# Nanobody design against a Methanohalobium evestigatum Mrr domain protein

The target is the restriction endonuclease type IV Mrr domain-containing protein from Methanohalobium evestigatum.

Target sequence: MNITHQNFESMLWKELLQEVENYYKNRGYHVQRIPGIDTGADLLATLEGVEKVSIKICSREFASVSTVHEVSSAKIYYRCDRAEIINTEPFSKEVELLADVIDVKLINRNELGNIVEKY

Starting nanobody (VHH), numbered sequentially along the chain: QVQLQESGGGLVQAGGSLRLSCVASGRTYSDLFDVWFRQAPGKERKFVAAIYFEYSSSAESVKGRFTISRDNAKNTVHLQMNSLKPEDTAVYYCHSADVKGGKQYWGKGTQVTVSS

A model of the two together, with the target as the first chain:
Amino acid sequence: MNITHQNFESMLWKELLQEVENYYKNRGYHVQRIPGIDTGADLLATLEGVEKVSIKICSREFASVSTVHEVSSAKIYYRCDRAEIINTEPFSKEVELLADVIDVKLINRNELGNIVEKY
Amino acid sequence: QVQLQESGGGLVQAGGSLRLSCVASGRTYSDLFDVWFRQAPGKERKFVAAIYFEYSSSAESVKGRFTISRDNAKNTVHLQMNSLKPEDTAVYYCHSADVKGGKQYWGKGTQVTVSS
């Protein structure tokens, strides 16, 4: 069986998705995986009585303007309080500027310890 | 009060094109985040394309085929849909958010049906 580049990246993405899901579950959130494409978000994390978060997971690719628009659109559709992108790669200046304006939080995977400290 | 009205939907053959329009009535602020969503029968509503000033994007399933644009003078957002496929069949909704004002609005939707 030949492992293609796309299959390898899919495995890494699934590992990051699980890591983020576990992070939120361990902090009391109910986490839903959103299957399929064009949903705008990969996870919805709900802390009852507090907040709902739309989350987009990117692995091994730079998040793009499209990524920011997608997760913000999911925030609208799922009626979330905030939106975030969790990525393994650096964010470009263009993406940082857009995300700041339309209120999308950008989190690099190497900052996952900082997520824990927010409690 | 701002209201959004979609138009341009209809029945089209696979491989064809349609141009959807979403006209906002009332005042429009300059910081508009506009999105097209679509919903196929029995399915969840999904992202199609979005625009904020010069930044535009489209969902992966329509990339290269659909283009969003905005005419601020006419308070209108367009969705140019080319190379249509039966899987594009859905009700298309426009949504507009005023980023600074915190207000957002939905249109009532327009049906697009693509026959094979």

All structures here are computer models, and every effect on binding is predicted from those models rather than measured.

## Mutant 1: p.Ser57Ile

The CDR2 edit p.Ser57Ile gives a far poorer predicted binder than the parent (the best design so far, here the starting nanobody). Binder Ser57 rests against target Ser66 and His69 and hydrogen-bonds to that histidine. With isoleucine, the nanobody cannot be placed reliably on the target. A branched hydrocarbon cannot make the hydrogen bond, and it may also be too bulky for the site. The parent is kept.

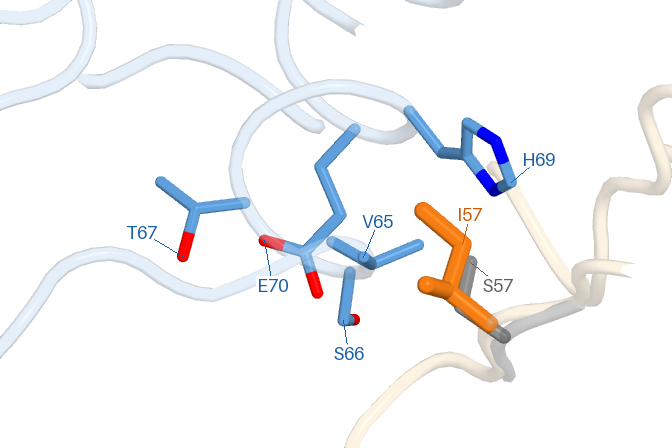
Edit p.Ser57Ile overlaid on the parent's pose near target Ser66 and His69, with the old side chain gray, the new one orange and target residues blue. Each close-up shows one of several predicted models, with close polar atoms joined by dashes; the text goes by what most predictions agree on, which may be fewer bonds.

## Mutant 2: p.Ala50Tyr and p.Tyr52Met

Together, p.Ala50Tyr and p.Tyr52Met are predicted to be strongly deleterious, and neither is kept. In the parent's CDR2, Ala50 lies against target His69, while Tyr52 covers the hydrophobic target residues Leu98, Val101 and Ile102. The mutant has no dependable binding mode. A ring in place of a methyl group could crowd target His69, although the methionine may also contribute.

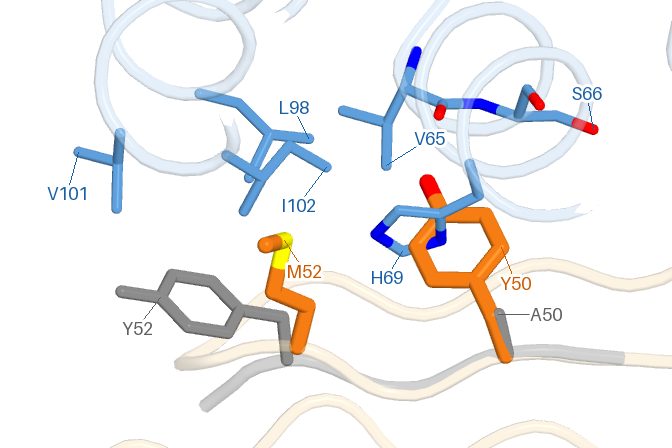
Edits p.Ala50Tyr and p.Tyr52Met overlaid on the parent's pose, with target His69, Leu98, Val101 and Ile102.

## Mutant 3: p.Ser57Asn and p.Val99Leu

With p.Ser57Asn in CDR2 and p.Val99Leu in CDR3, the mutant scores far below the parent and is dropped. Its position on the target is uncertain. Binder Val99 only grazes target Val101 and Ile102, whereas Ser57 supplies a hydrogen bond to target His69. Asparagine is polar too, but its longer reach may not suit that bond. An effect of the leucine cannot be excluded.

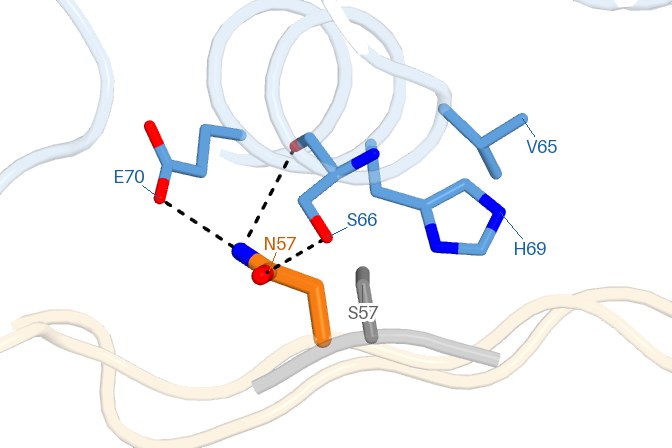
Edit p.Ser57Asn beside target Ser66, His69 and Glu70.

## Mutant 4: p.Ser56Gly and p.Ser57Asn

The adjacent CDR2 edits p.Ser56Gly and p.Ser57Asn make a much poorer predicted binder, so the parent stays. Binder Ser56 has only marginal contact with target Val65 and His69, and no trustworthy complex emerges for the mutant. Glycine may loosen the loop, but the simpler inference points to the edit shared with mutant 3, which removes the serine bonded to target His69.

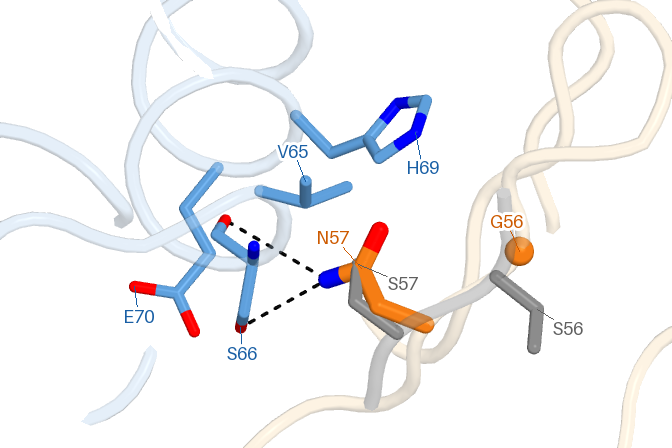
Edits p.Ser56Gly and p.Ser57Asn with target Val65, Ser66 and His69.

## Mutant 5: p.Phe33His

On its own, the CDR1 edit p.Phe33His is predicted to be highly deleterious and is discarded. Binder Phe33 lies along a target helix, touching His69, Ser72 and Ile76. The histidine mutant finds no well-defined placement. Histidine keeps a flat ring but is smaller and more polar, which suggests that this site depends on the nonpolar surface of phenylalanine.

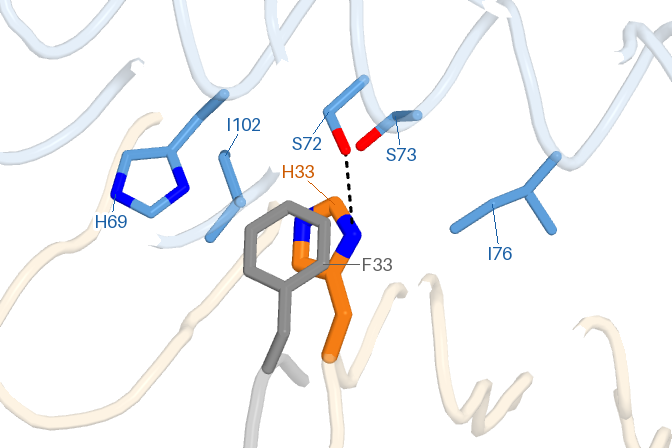
Edit p.Phe33His facing target His69, Ser72 and Ile76.

## Mutant 6: p.Tyr55Pro and p.Ser58Gly

The CDR2 pair p.Tyr55Pro and p.Ser58Gly scores far below the parent, which is retained. Binder Tyr55 contacts target Val65, Glu94 and Leu98, while Ser58 just brushes target Ser66 and Glu70. The mutant's model is too uncertain to show new contacts. Proline restricts the backbone and glycine frees it, so the pair may reshape the loop as well as removing the tyrosine's contact surface.

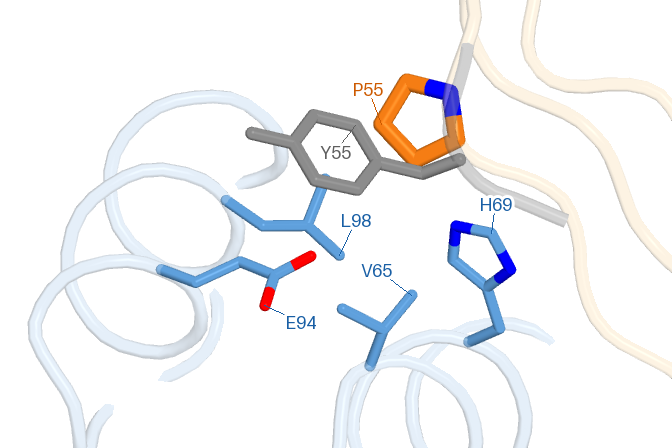
Edit p.Tyr55Pro near target Val65, Glu94 and Leu98.

## Mutant 7: p.Phe33Gln and p.Ser57Val

Combining p.Phe33Gln with p.Ser57Val yields a far poorer predicted binder, and both edits are set aside. They remove the ring that meets target His69, Ser72 and Ile76 and the hydroxyl beside target His69, leaving no credible docking arrangement. Either loss might be enough, given mutants 1 and 5. Valine is smaller than isoleucine, but its side chain is equally unable to hydrogen-bond.

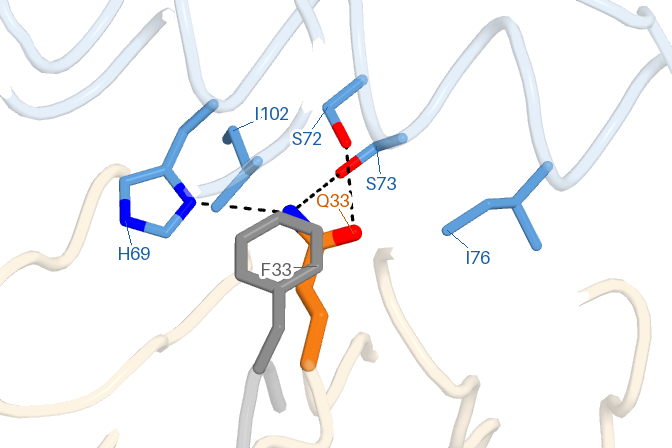
Edit p.Phe33Gln with target His69, Ser72 and Ile76.

## Mutant 8: p.Phe53Gly

The CDR2 edit p.Phe53Gly is predicted to be beneficial, and this mutant becomes the parent. Neither phenylalanine nor glycine makes lasting contact with the target here. The gains appear elsewhere: binder Phe33 now reaches target Ile102, and framework Trp106 meets target Ile76. Removing the ring or freeing the backbone may let the nanobody settle differently, but any such effect is indirect.

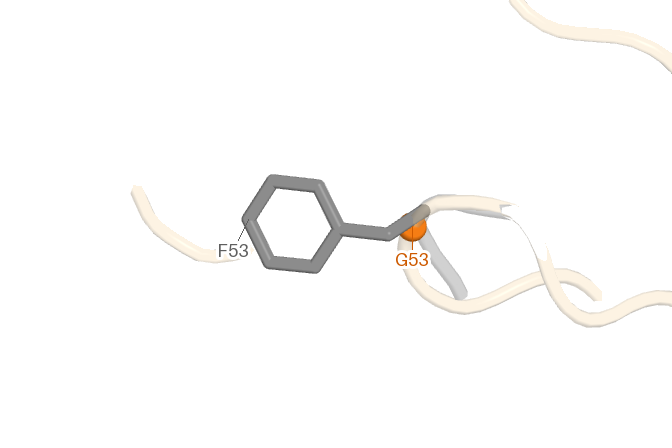
Edit p.Phe53Gly, with no target residue near enough to be drawn.

## Mutant 9: p.Phe33Tyr and p.Tyr52Phe

The mutant carrying p.Phe33Tyr and p.Tyr52Phe scores far below the new parent and is not kept. Binder Tyr33 preserves the contacts with target His69, Ser72, Ile76 and Ile102, and adds hydrogen bonds to the side chain and backbone of His69. However, binder Ser57 loses its own bond to that histidine. Binder Phe52 still touches target Val101 and Ile102 but gives up Leu98. The new hydroxyl may compete with the serine for target His69, so an added hydrogen bond need not be a net gain. The shares of the two edits cannot be separated.

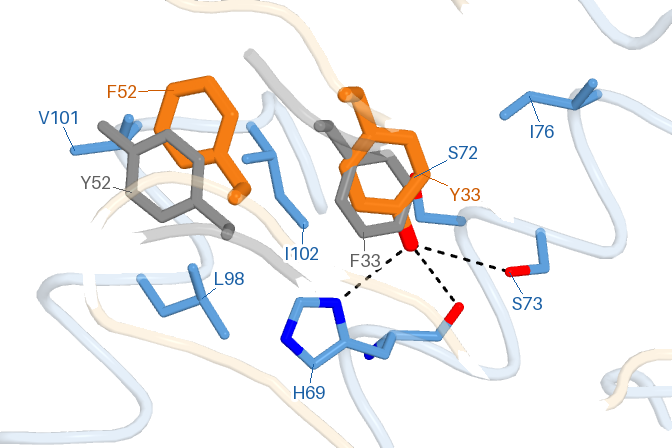
Edits p.Phe33Tyr and p.Tyr52Phe among target His69, Ile76, Leu98, Val101 and Ile102.

## Mutant 10: p.Phe33Gly and p.Ser58Asn

Introducing p.Phe33Gly with p.Ser58Asn is predicted to be severely deleterious, leaving the parent unchanged. The bound orientation is unresolved. Glycine removes the whole side chain that spans target His69, Ser72, Ile76 and Ile102. Since binder Ser58 hardly reaches target Ser66, the missing ring is the likelier cause.

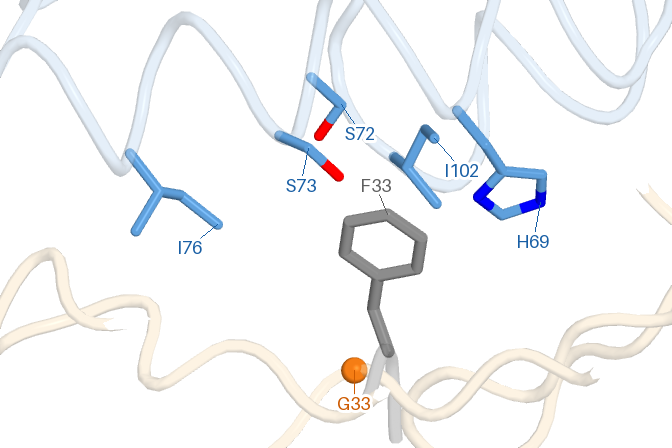
Edit p.Phe33Gly opposite target His69, Ser72, Ile76 and Ile102.

## Mutant 11: p.Ser57Gly and p.Val99Leu

With p.Ser57Gly and p.Val99Leu, the nanobody is a much poorer predicted binder, and the parent stands. No convincing complex is found. Glycine cannot crowd target Ser66 or His69, so the result hints that the serine's hydroxyl matters as well as its small size. That inference is tentative, because the leucine, replacing a valine in light contact with target Val101, also appears in mutant 3.

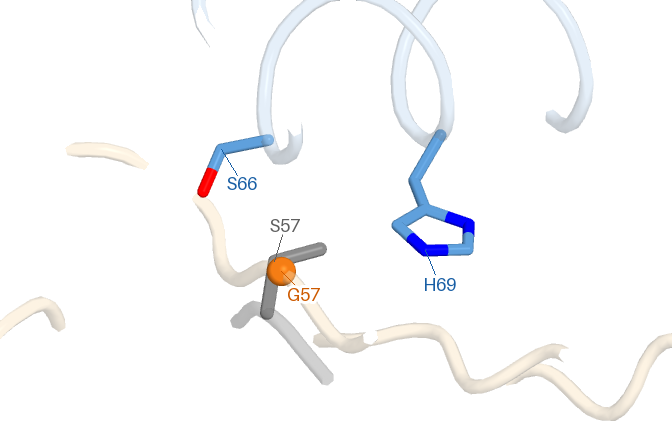
Edit p.Ser57Gly next to target Ser66 and His69.

## Mutant 12: p.Ile51Leu and p.Tyr55His

The CDR2 edits p.Ile51Leu and p.Tyr55His together score below the parent and are not carried forward. Binder His55 keeps the tyrosine's contacts with target Val65 and Glu94, adds Leu98, and hydrogen-bonds to Glu94. Binder Leu51 loses the faint contact that isoleucine has with target His69. Elsewhere, binder Phe37 gains target Tyr77, while binder Phe33 loses target Ile102. These mixed changes do not clearly explain the decline.

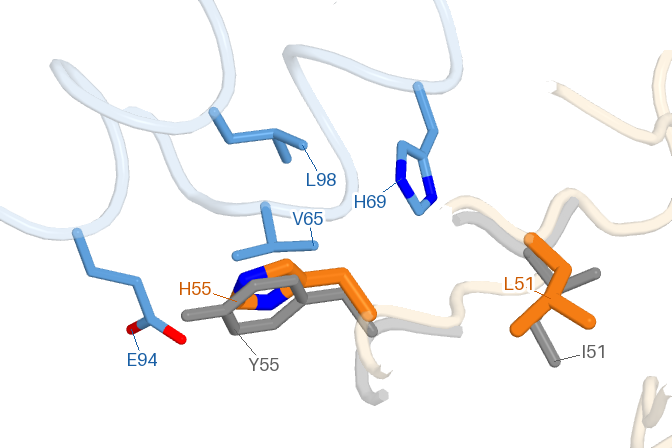
Edits p.Ile51Leu and p.Tyr55His with target Val65, His69, Glu94 and Leu98.

## Mutant 13: p.Ala50Gln and p.Tyr52Phe

Pairing p.Ala50Gln with p.Tyr52Phe is predicted to be strongly deleterious, and the mutant is dropped. Its interface cannot be modelled reliably. As in mutant 2, a larger residue replaces the alanine against target His69, consistent with a shortage of room. Yet p.Tyr52Phe, facing target Leu98, Val101 and Ile102, also occurs in mutant 9, so either edit could be responsible.

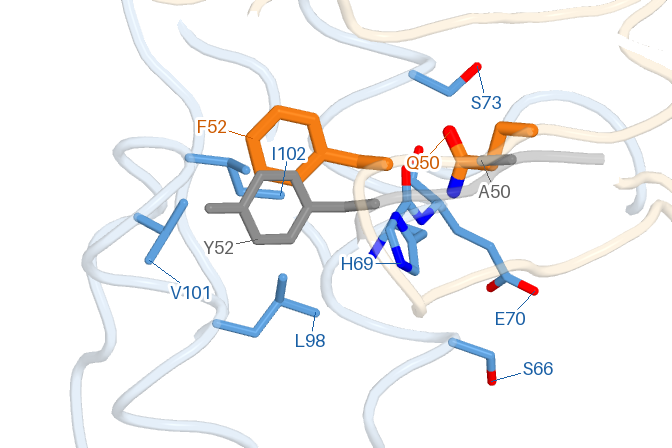
Edits p.Ala50Gln and p.Tyr52Phe near target His69, Leu98, Val101 and Ile102.

## Mutant 14: p.Tyr52His and p.Asp98Glu

The edits p.Tyr52His in CDR2 and p.Asp98Glu in CDR3 give a better predicted binder, and both join p.Phe53Gly in the parent. Binder His52 maintains the tyrosine's contacts with target Leu98, Val101 and Ile102, so a smaller ring appears sufficient. Binder residue 98 has no persistent target contact before or after, but its neighbor Val99 now sits firmly against target Val101. Either edit might allow this closer approach of CDR3.

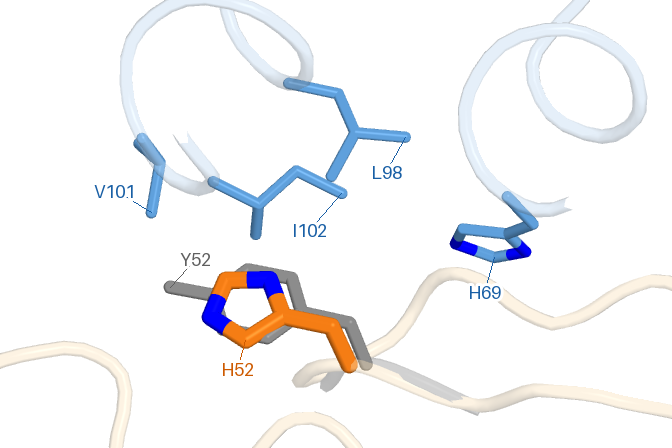
Edit p.Tyr52His beside target Leu98, Val101 and Ile102.

## Mutant 15: p.Tyr55Leu and p.His95Ile

Carrying p.Tyr55Leu in CDR2 and p.His95Ile in CDR3, this mutant scores far above the parent and replaces it. Where binder Tyr55 touches target Val65 and Glu94, Leu55 touches Val65 and Leu98, trading a charged partner for a nonpolar one. Binder Ile95 meets target Ile76, as the histidine does. Both edits put aliphatic side chains against aliphatic target residues, a plausible source of the gain, although neither is tested alone.

The surrounding contacts shift too. Binder Val35 picks up target Ser73, binder Phe37 moves from target Ser73 and Ile76 to Tyr77, and binder Arg45 gains a hydrogen bond to the backbone of that tyrosine. Binder Phe33 no longer reaches target Ile102.

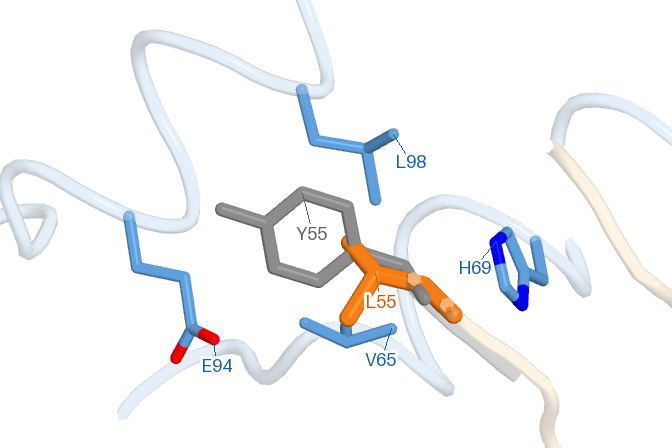
Edit p.Tyr55Leu with target Val65, Glu94 and Leu98.

## Mutant 16: p.Val35Ser and p.Ile95Tyr

The combination of p.Val35Ser in CDR1 and p.Ile95Tyr in CDR3 is predicted to be highly deleterious and is rejected. In the parent, Val35 touches target Ser73 and Ile95 touches target Ile76, whereas the mutant has no clear placement. Serine offers less nonpolar surface and tyrosine adds bulk and a hydroxyl, so either could spoil the fit along the target helix.

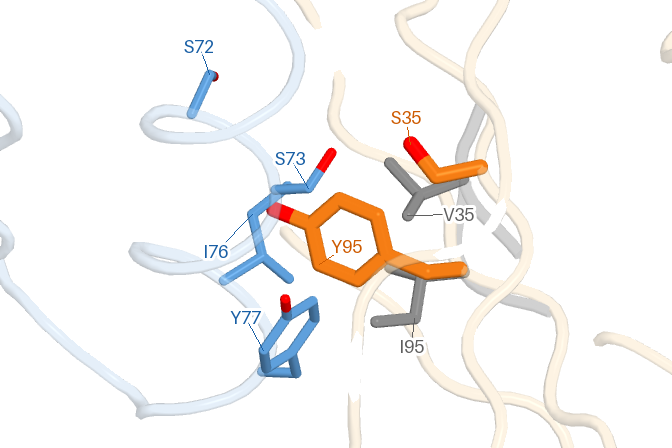
Edits p.Val35Ser and p.Ile95Tyr overlaid on the parent's pose, with target Ser73, Ile76 and Tyr77.

## Mutant 17: p.Ser57Tyr and p.Ser58Gln

The edits p.Ser57Tyr and p.Ser58Gln produce a far poorer predicted binder, so the parent remains. The mutant's contacts cannot be assigned with confidence. Tyrosine has a hydroxyl, but probably holds it too far out to reproduce the serine's bond to target His69. Glutamine replaces a serine that only skims target Ser66, and its contribution is unknown.

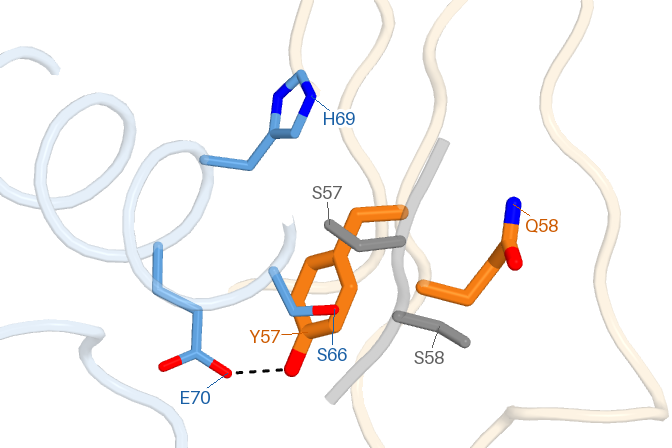
Edits p.Ser57Tyr and p.Ser58Gln near target Ser66, His69 and Glu70.

## Final design and what the target wants

Mutant 15 is the best design overall and a far better predicted binder than the starting nanobody. It carries p.Tyr52His, p.Phe53Gly, p.Tyr55Leu, p.His95Ile and p.Asp98Glu.

Final sequence: QVQLQESGGGLVQAGGSLRLSCVASGRTYSDLFDVWFRQAPGKERKFVAAIHGELSSSAESVKGRFTISRDNAKNTVHLQMNSLKPEDTAVYYCISAEVKGGKQYWGKGTQVTVSS

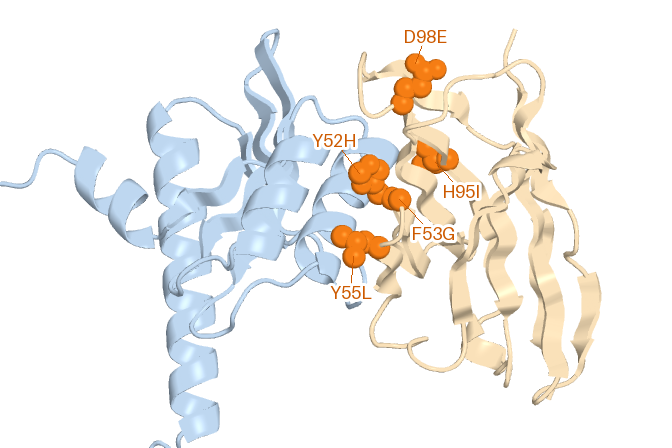
The final complex, with the target pale blue, the binder pale orange and side chains that differ from the start as orange spheres.

Around target His69, the predictions favor keeping the binder's Phe33, Ala50 and Ser57: a nonpolar ring, a very small side chain and a short hydrogen-bonding one. Every mutant that alters one of them scores far below its parent, although only positions 33 and 57 are tested alone.

On the hydrophobic patches, they favor aliphatic binder residues, with Leu55 against target Val65 and Leu98, and Ile95 against target Ile76. The compact ring of binder His52 joins Val99 in covering target Val101 and Ile102, and binder Val35 meets target Ser73. Glycine is preferred to phenylalanine at binder position 53, despite making no direct contact.

The unedited framework also carries much of the modelled interface. Its Phe37, Glu44, Arg45 and Trp106 engage the target stretch from Ile76 to Arg79, while the Phe47 backbone and Ser61 hydrogen-bond to target Asp38.

In the binder, the predictions argue most clearly against polar or smaller replacements for Phe33 and against replacing Ser57. Paired edits also caution against bulk at position 50, phenylalanine or methionine at 52, proline or histidine at 55, and serine at 35 combined with tyrosine at 95.